The target is a bacterial protein containing a phospholipid/glycerol acyltransferase domain.

Target sequence: MNFIPAKESPVFIKVFRLYTKLLFKWRFKTVWLKQEYEPCSQCKTVYYLNHHSWWDGLIPLMLNEYRFRQQARAIMEDKQMKTYPLFRKIGAFSINRDNPRKAISSLRYAVQSFERDNASLFIYPEGTITPIGSSMNFENGLAWLHEKMDNVDFVPIGIYMHTIRHSKPELHLHVGRSIRLKDSLPKEEKTAHFENVLDQMLAELRETAGFDNREFEQFL

The starting design is an 88-residue minibinder: MKKGYFIDLFKYLEEQNEDMRELVEEYEGDEDFQEMLKIFYDLFKEIDEDEELFDEIPNNPEYKEAFDEIADFFVKLMREFLKERKKR

Computed backbone of the complex, before any changes:
């Protein structure tokens, strides 16, 4: 499958963010946000997220359009982009994880995207949707990006959905703090650290979401 | 441009988009479908009521393409939702 670059449409984004906001209000009883990281006007950021459902693919749009307000792009599997071609209009571009040469080309395109002012990138480092409760298994793509980019913040985002209190689910989003890693660390150690940070955030979410929302605000 | 233009556009899309018509006919009376259809309707209603968007959209032909694509996305989303509901 050929590479599909991002082709942002400001008009489409304006309409689609409104539609997506209405969808989230319908789908979720409440969308909760705990935001520890706030990008400055010149900040460049890589956000990485867990992935449990197809709803997760719309979360970057909501976070960027209503909070971060950066020039966001996102990595999306090429087969999924063929099913949902509209995602290129909100900044998605394709990756073929089964072909290492093509996967590296997509990651180079990601690095090039950071030439833009206040650029950001959303990445799902597991590569696939995983069952709730399974251990995380990160690919080295995120560590590769960290080695190739200077002056870019790396920020975990934990996503947790539950029906503990209502039949209509509640969605909890935790935007964590920027992670500091030594450039000299091997890729595998960087990957393990990114993994551990997000895994710990998700463990905290599983213990507290729906029981103690004091650190969360209603988002949408 | 007249107030209600985007509500009229919604009605046009509902009637002229073959996939939309098929869903409306098949799921008439289905409460989950009617709620999702109302969300799509509410998009157009909010644009009709937002002076900034209302003034901006008619001057940019890309908005027609955006609405067509969002209608197609609605159809795909609804089919997936209804398919998953049947598996349960």
């Amino acid at each position: 499958m050929n590479f599909i670059p991002a082709k942002e449409s400001p008009v489409f984004i304006k309409v689609f963010r409104l539609y997506t906001k209405l969808l989230f209000k319908w789908r979720f009883k409440t969308v909760w946000l705990k935001q520890e990281y706030e990008p400055c006007s010149q900040c460049k950021t890589v956000y990485y997220l867990n992935h449990h459902s197809w709803w997760d693919g719309l979360i970057p749009l909501m976070l960027n359009e209503y909070r971060f307000r950066q020039q966001a792009r996102a990595i999306m599997e090429d087969k999924q982009m063929k099913t949902y071609p509209l995602f290129r209009k909100i900044g998605a571009f394709s990756i073929n994880r089964d072909n290492p040469r093509k996967a590296i080309s997509s990651l180079r395109y990601a690095v090039q995207s950071f030439e833009r002012d206040n650029a950001s990138l959303f990445i799902y480092p597991e590569g696939t949707i995983t069952p709730i409760g399974s251990s995380m298994n990160f690919e080295n793509g995120l560590a590769w990006l960290h080695e190739k980019m200077d002056n870019v913040d790396f920020v975990p985002i934990g996503i947790y959905m539950h029906t503990i209190r209502h039949s209509k689910p509640e969605l909890h989003l935790h935007v964590g703090r920027s992670i500091r890693l030594k450039d000299s660390l091997p890729k595998e150690e960087k990957t393990a650290h990114f993994e551990n940070v997000l895994d710990q955030m998700l463990a905290e979410l599983r213990e507290t979401a729906g029981f103690d929302n004091r650190e969360f605000e209603q988002f949408l | 441009m007249k107030k209600g233009y985007f509500i009229d556009l919604f009605k046009y899309l509902e009637e002229q988009n073959e996939d939309m018509r098929e869903l409306v006919e098949e799921y008439e009376g289905d409460e989950d479908f009617q709620e999702m259809l109302k969300i799509f309707y509410d998009l157009f209603k909010e644009i009709d009521e937002d002076e900034e968007l209302f003034d901006e959209i008619p001057n940019n032909p890309e908005y027609k393409e955006a609405f067509d694509e969002i209608a197609d996305f609605f159809v795909k989303l609804m089919r997936e939702f209804l398919k998953e509901r049947k598996k349960r």

The site is a mostly helical, hydrophobic surface that includes target V11, F12, V15, F16, L18, Y19, L22, L23 and W26, along with W54, Y84 and L86. Target K14 and K89 add positive charge. The binder meets this surface with helices 4, 5 and 6.

All structures and outcomes here are computed, not measured in an experiment. Each step makes replacements in the working design, the best binder so far, and is judged against it.

## Step 1: I70F and F81V

The predicted consequence of I70F and F81V for complex formation is a loss. In binder helix 6, I70 lies against target F12, V15, F16 and Y19, and F81 against target W26. The variant cannot be placed with confidence, so its contacts are unknown. A ring may crowd position 70, or valine may be too short at 81. The starting design stays.

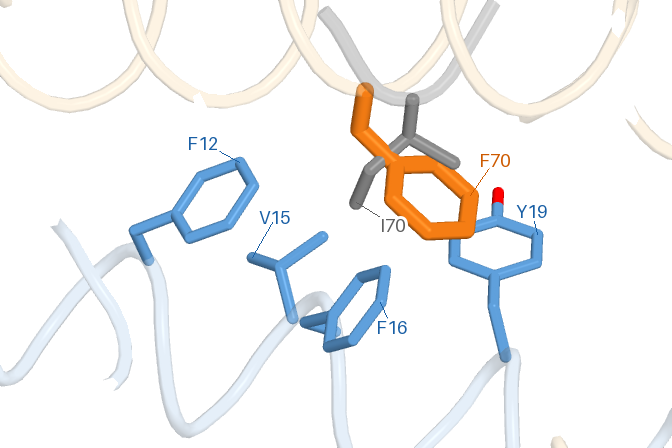
Binder I70F beside target F12, V15, F16 and Y19, with the old side chain gray, the new one orange and target residues blue. The close-ups each come from a single predicted structure, whose polar contacts are dashed; some don't hold up in repeat predictions, and the text doesn't count them.

## Step 2: L43A and F81W

Following L43A and F81W, predicted affinity increases. In helix 4, the alanine gives up leucine's contacts with target V15, L18 and Y19 and touches L22 instead. The tryptophan keeps target W26 and also reaches L23, F24, R27 and W55. Binder F73 gains target L58, and binder F74 gains target F16 and T20. The broader ring may bury more surface, and alanine may let helix 4 settle differently, but their effects cannot be separated. Both enter the working design.

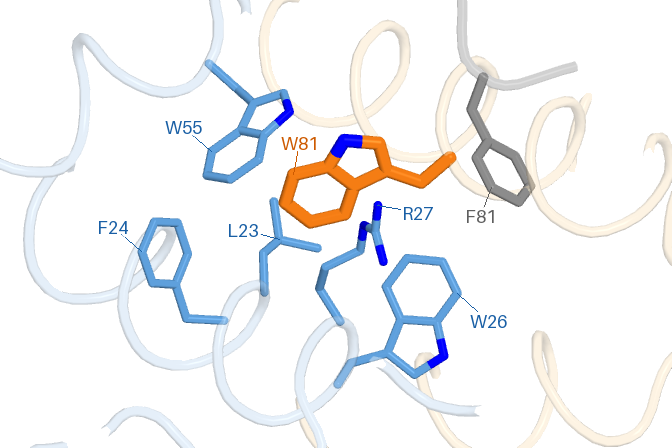
Binder F81W with target L23, F24, W26, R27 and W55.

## Step 3: F74L and R88Q

After F74L and R88Q, computed affinity is greatly reduced. Binder F74, in helix 6, rests against target F16, Y19, T20 and L23, while the binder's terminal R88 hydrogen-bonds to the backbone of target S167. No reliable complex emerges for the variant. Losing either the ring or the hydrogen bond could contribute, and neither replacement is kept.

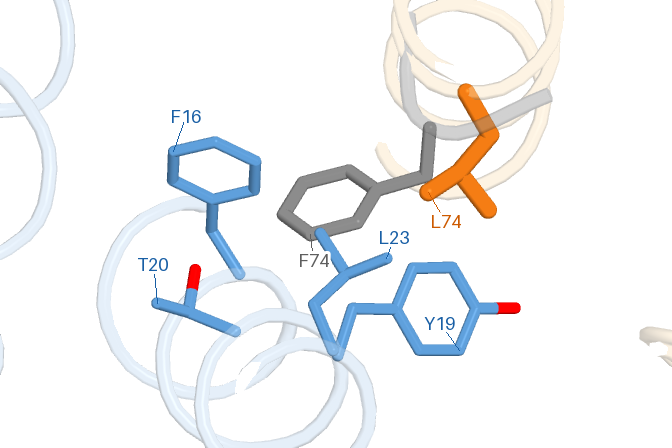
Binder F74L with target F16, Y19, T20 and L23.

## Step 4: A66T and F73N

A66T with F73N sharply impairs predicted binding. Threonine keeps the alanine's contacts with target F12 and V15. Binder F73 spans target F16, W54, L58, Y84, L86 and F87, whereas asparagine meets only target Y19, with a hydrogen bond. The binder shifts, and its D32 lets go of target W26. One polar contact is probably a poor exchange for filling a hydrophobic pocket, though threonine may share the blame. Both are dropped.

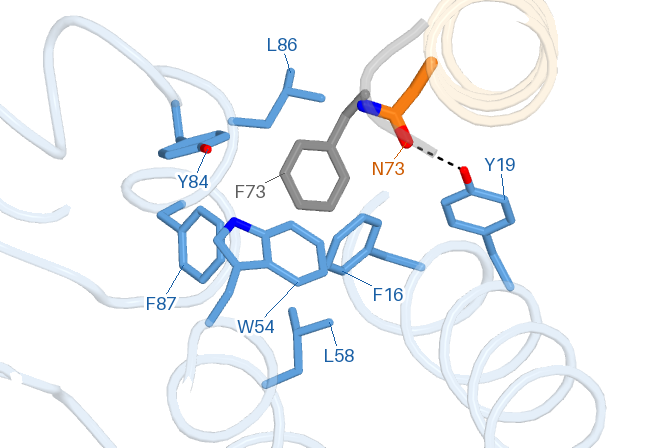
Binder F73N with target F16, Y19, W54, L58, Y84, L86 and F87.

## Step 5: I70W and E80V

The I70W and E80V variant is predicted to bind less tightly than the working design. Tryptophan retains target F16 and Y19 but loses F12 and V15, and valine gives up the glutamate's hydrogen bond to target W54. The binder moves, making new contacts with target L22, K25 and W26. Together with step 1, this suggests that rings fit position 70 poorly, although neither ring is tried alone. The pair is discarded.

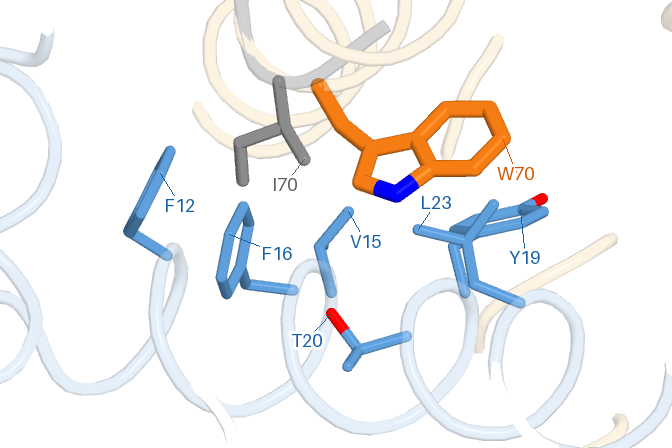
Binder I70W with target F12, V15, F16, Y19, T20 and L23.

## Step 6: F73I and E80M

F73I and E80M bring a loss in modelled binding. Isoleucine reaches only target Y19 and L86, leaving the aromatic residues that surrounded the phenylalanine. Methionine finds no lasting contact in place of the hydrogen bond to target W54, and the binder again shifts. Hydrophobicity alone seems insufficient at 73, where a ring's reach and flat face may matter. Neither replacement is retained.

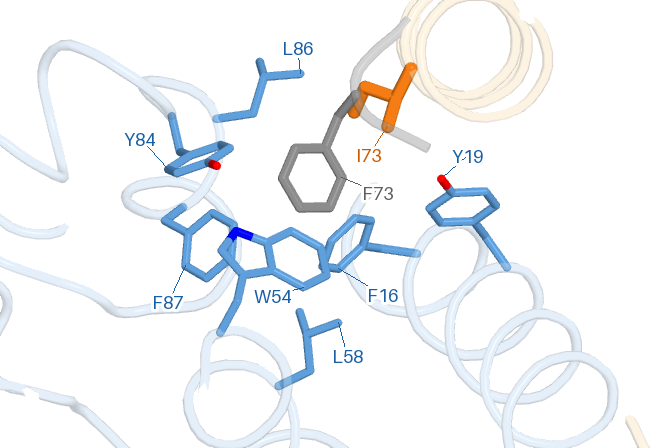
Binder F73I with target F16, Y19, W54, L58, Y84, L86 and F87.

## Step 7: E69D and L77A

With E69D and L77A, both in helix 6, predicted affinity decreases. Aspartate preserves the contact with target F12 and the salt bridge to K89. Alanine still touches target W54 and adds L23, while binder D32 loses its hold on target W26. The contacts at the replaced positions do not explain the decline, though alanine presumably buries less surface than leucine. The working design stands.

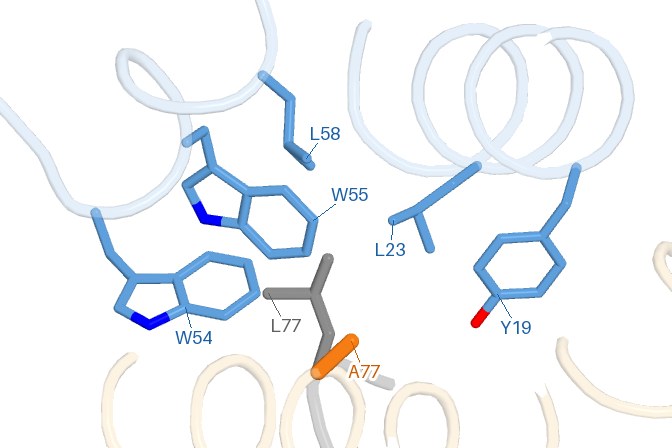
Binder L77A with target Y19, L23, W54, W55 and L58.

## Step 8: F44M and E56R

Expected affinity after F44M and E56R is much reduced. Binder F44, in helix 4, leans on target Y19, and binder E56, in helix 5, grazes target K14. The variant's placement is too uncertain to read. Methionine removes an aromatic pairing and arginine puts positive charge near a lysine, so either could be costly. Both are left behind.

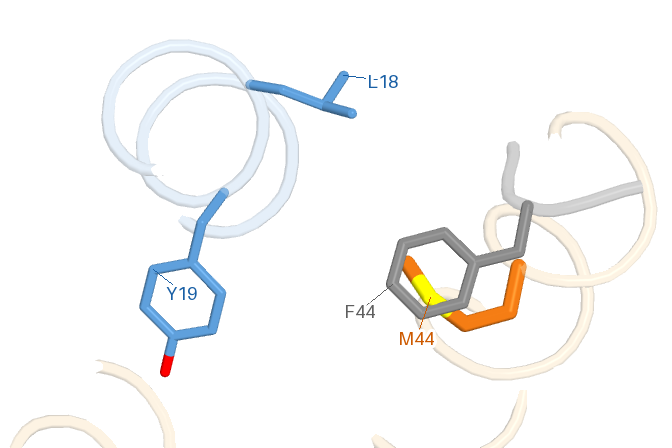
Binder F44M with target L18 and Y19.

## Step 9: L77F and L82T

Combining L77F and L82T severely impairs computed binding. Binder L77 covers target W54 and binder L82 covers target W26, and the variant has no dependable binding geometry. Phenylalanine may be too bulky at the first position, or threonine too small and polar for the tryptophan at the second. Neither goes forward.

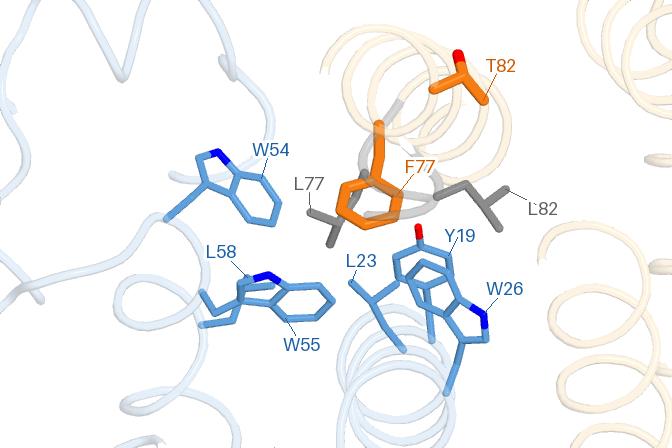
Binder L77F and L82T with target Y19, L23, W26, W54, W55 and L58.

## Step 10: M36E and M78A

The complex with M36E and M78A is predicted to be far weaker than that of the working design. The two methionines converge on target W26 from helices 4 and 6, and binder M78 also touches target L23. The new contacts cannot be assigned reliably. Introducing a charge on one side and shortening the other plausibly strips the tryptophan of its nonpolar cover. Both methionines stay.

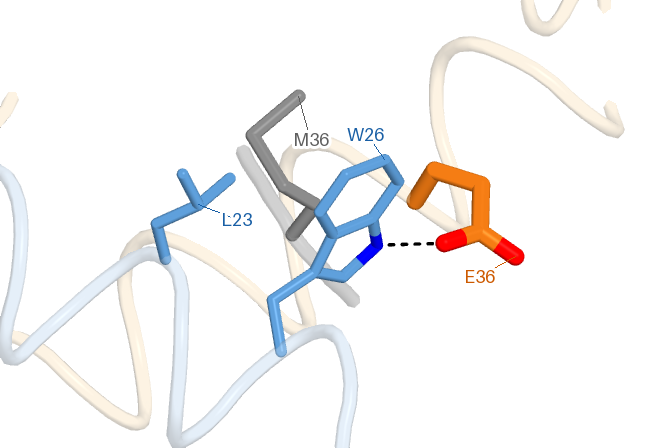
Binder M36E with target L23 and W26.

## Step 11: F40R and L77M

For F40R and L77M, the prediction is a loss of binding strength. Binder F40, in helix 4, sits against target Y19, L22 and L23, but arginine only brushes Y19 and L22. Methionine trades target W54 for L23 and W55. A charged group probably suits this hydrophobic patch poorly, and leaving target W54 may add to the cost. The pair is set aside.

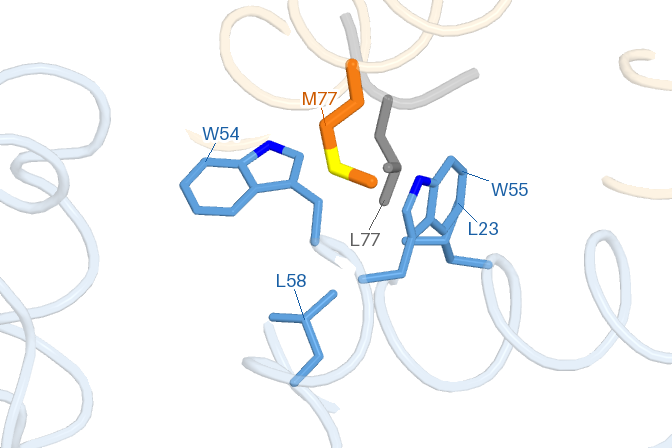
Binder L77M with target L23, W54, W55 and L58.

## Step 12: E35D and F74L

Following E35D and F74L, modelled affinity falls steeply. Binder E35 only skims target K168, whereas binder F74 lies among target F16, Y19, T20 and L23. As in step 3, no trustworthy complex is found. Two large losses with different partners make F74L the likely cause, perhaps because branched leucine cannot stand in for a flat ring. Neither replacement is adopted.

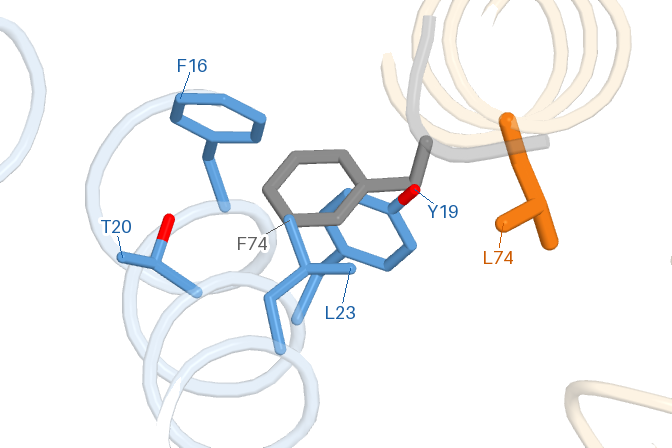
Binder F74L beside target F16, Y19, T20 and L23.

## Step 13: I39V and F74H

After I39V and F74H, predicted affinity is improved. Valine, in helix 4, keeps target W26 but loses L22. Histidine narrows the phenylalanine's contacts to target Y19, which it both touches and hydrogen-bonds. Binder F40, A43 and F44 gain target W26, K25 and L22 respectively. Binder D32 loses target W26, so that contact appears dispensable.

Unlike leucine, histidine keeps a flat ring and offers a polar partner to the tyrosine. That may explain the gain, though I39V could contribute. Both join the working design.

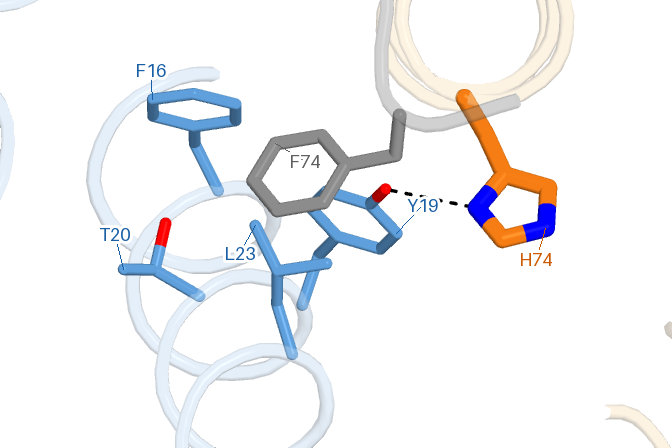
Binder F74H with target F16, Y19, T20 and L23.

## Step 14: A66I and E80Q

A66I with E80Q strongly impairs predicted binding. Isoleucine adds target V11 to the alanine's contacts with F12 and V15, and glutamine reaches target W54, which binder E80 no longer holds. Elsewhere, binder F40 and A43 lose target L22 and K25, and binder E49 loses a hydrogen bond to target Y66. As with threonine in step 4, a branched side chain at binder position 66 may disturb the wider fit. Both are rejected.

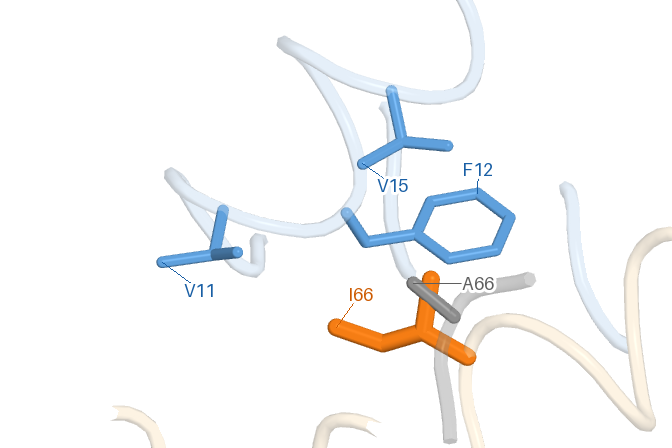
Binder A66I with target V11, F12 and V15.

## Step 15: I57V and E69D

The I57V and E69D variant is expected to bind less tightly than the working design. Position 57, in helix 5, has no persistent target contact before or after. Aspartate keeps the salt bridge to target K89 but loses the glutamate's packing against F12, L86 and K89. Binder E49 also loses its bond to target Y66. The lost packing may matter, or valine may act through the binder's own fold. The working design is unchanged.

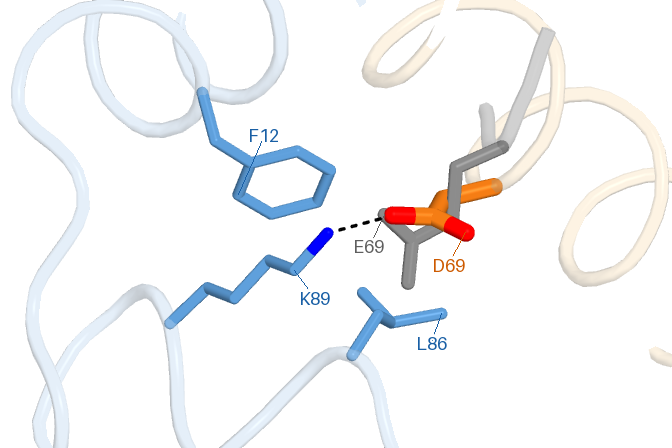
Binder E69D with target F12, L86 and K89.

## Step 16: E69D and E84K

E69D and E84K produce a predicted gain in complex formation. Here aspartate holds both target F12 and the salt bridge to K89. Binder position 84, in helix 6, makes no stable target contact with either side chain, and binder A66 loses target V15. The contacts do not explain the gain. Since E69D accompanies losses in steps 7 and 15, its partner seems to matter, perhaps through charge effects within the binder. Both replacements are kept.

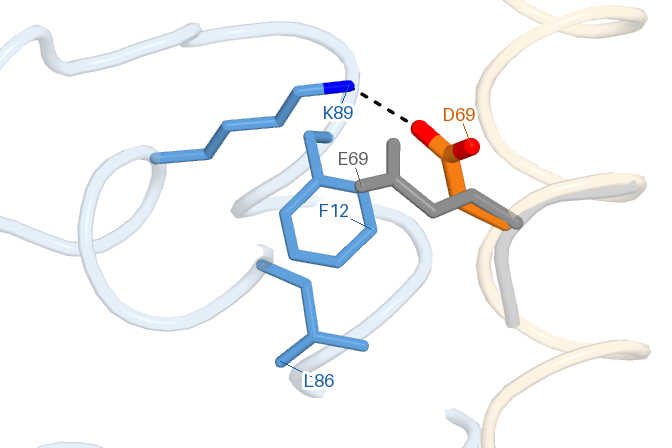
Binder E69D beside target F12, L86 and K89.

## The resulting design

The best design carries I39V, L43A, E69D, F74H, F81W and E84K. It is predicted to bind far better than the start, with a confidently modelled interface.

Final sequence: MKKGYFIDLFKYLEEQNEDMRELVEEYEGDEDFQEMLKVFYDAFKEIDEDEELFDEIPNNPEYKEAFDDIADFHVKLMREWLKKRKKR

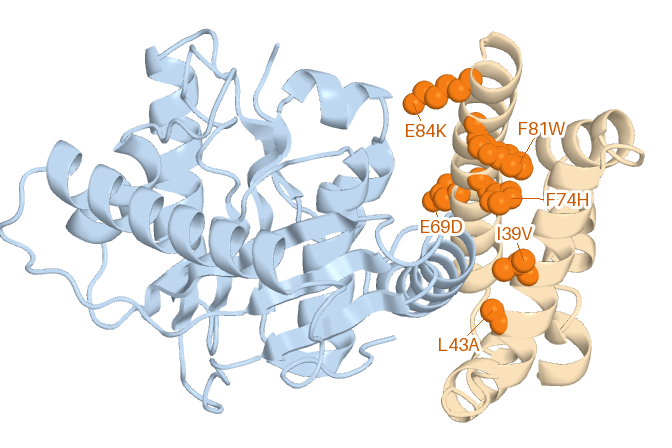
The whole final complex, with the target pale blue, the binder pale orange and side chains that differ from the start as orange spheres.

## What this target wants from a binder

The predictions favor a broad hydrophobic face with a few well-placed polar groups. Because replacements come in pairs, preferences at single positions are inferences.

Binder helix 6 carries much of the interface. The favored pattern is a small A66 against target F12, an aliphatic I70 among target F12, V15, F16 and Y19, and an aromatic F73 reaching target W54, Y84, L86 and F87. Position 74 appears to need a flat ring, with histidine able to hydrogen-bond to target Y19. Leucine suits 77, beside target L23 and W54, and tryptophan suits 81.

Binder M36, V39, F40, M78 and W81 give target W26 nonpolar surroundings, while binder F40 and F44 cover target L22, and alanine is enough at 43. Acidic binder residues E49, E56 and D69 pair with target K21, K14 and K89 respectively.

The predictions argue against branching at binder position 66, rings at 70 or 77, removing the rings at 44, 73, 74 or 81, charge at 36 or 40, and a positive side chain facing target K14.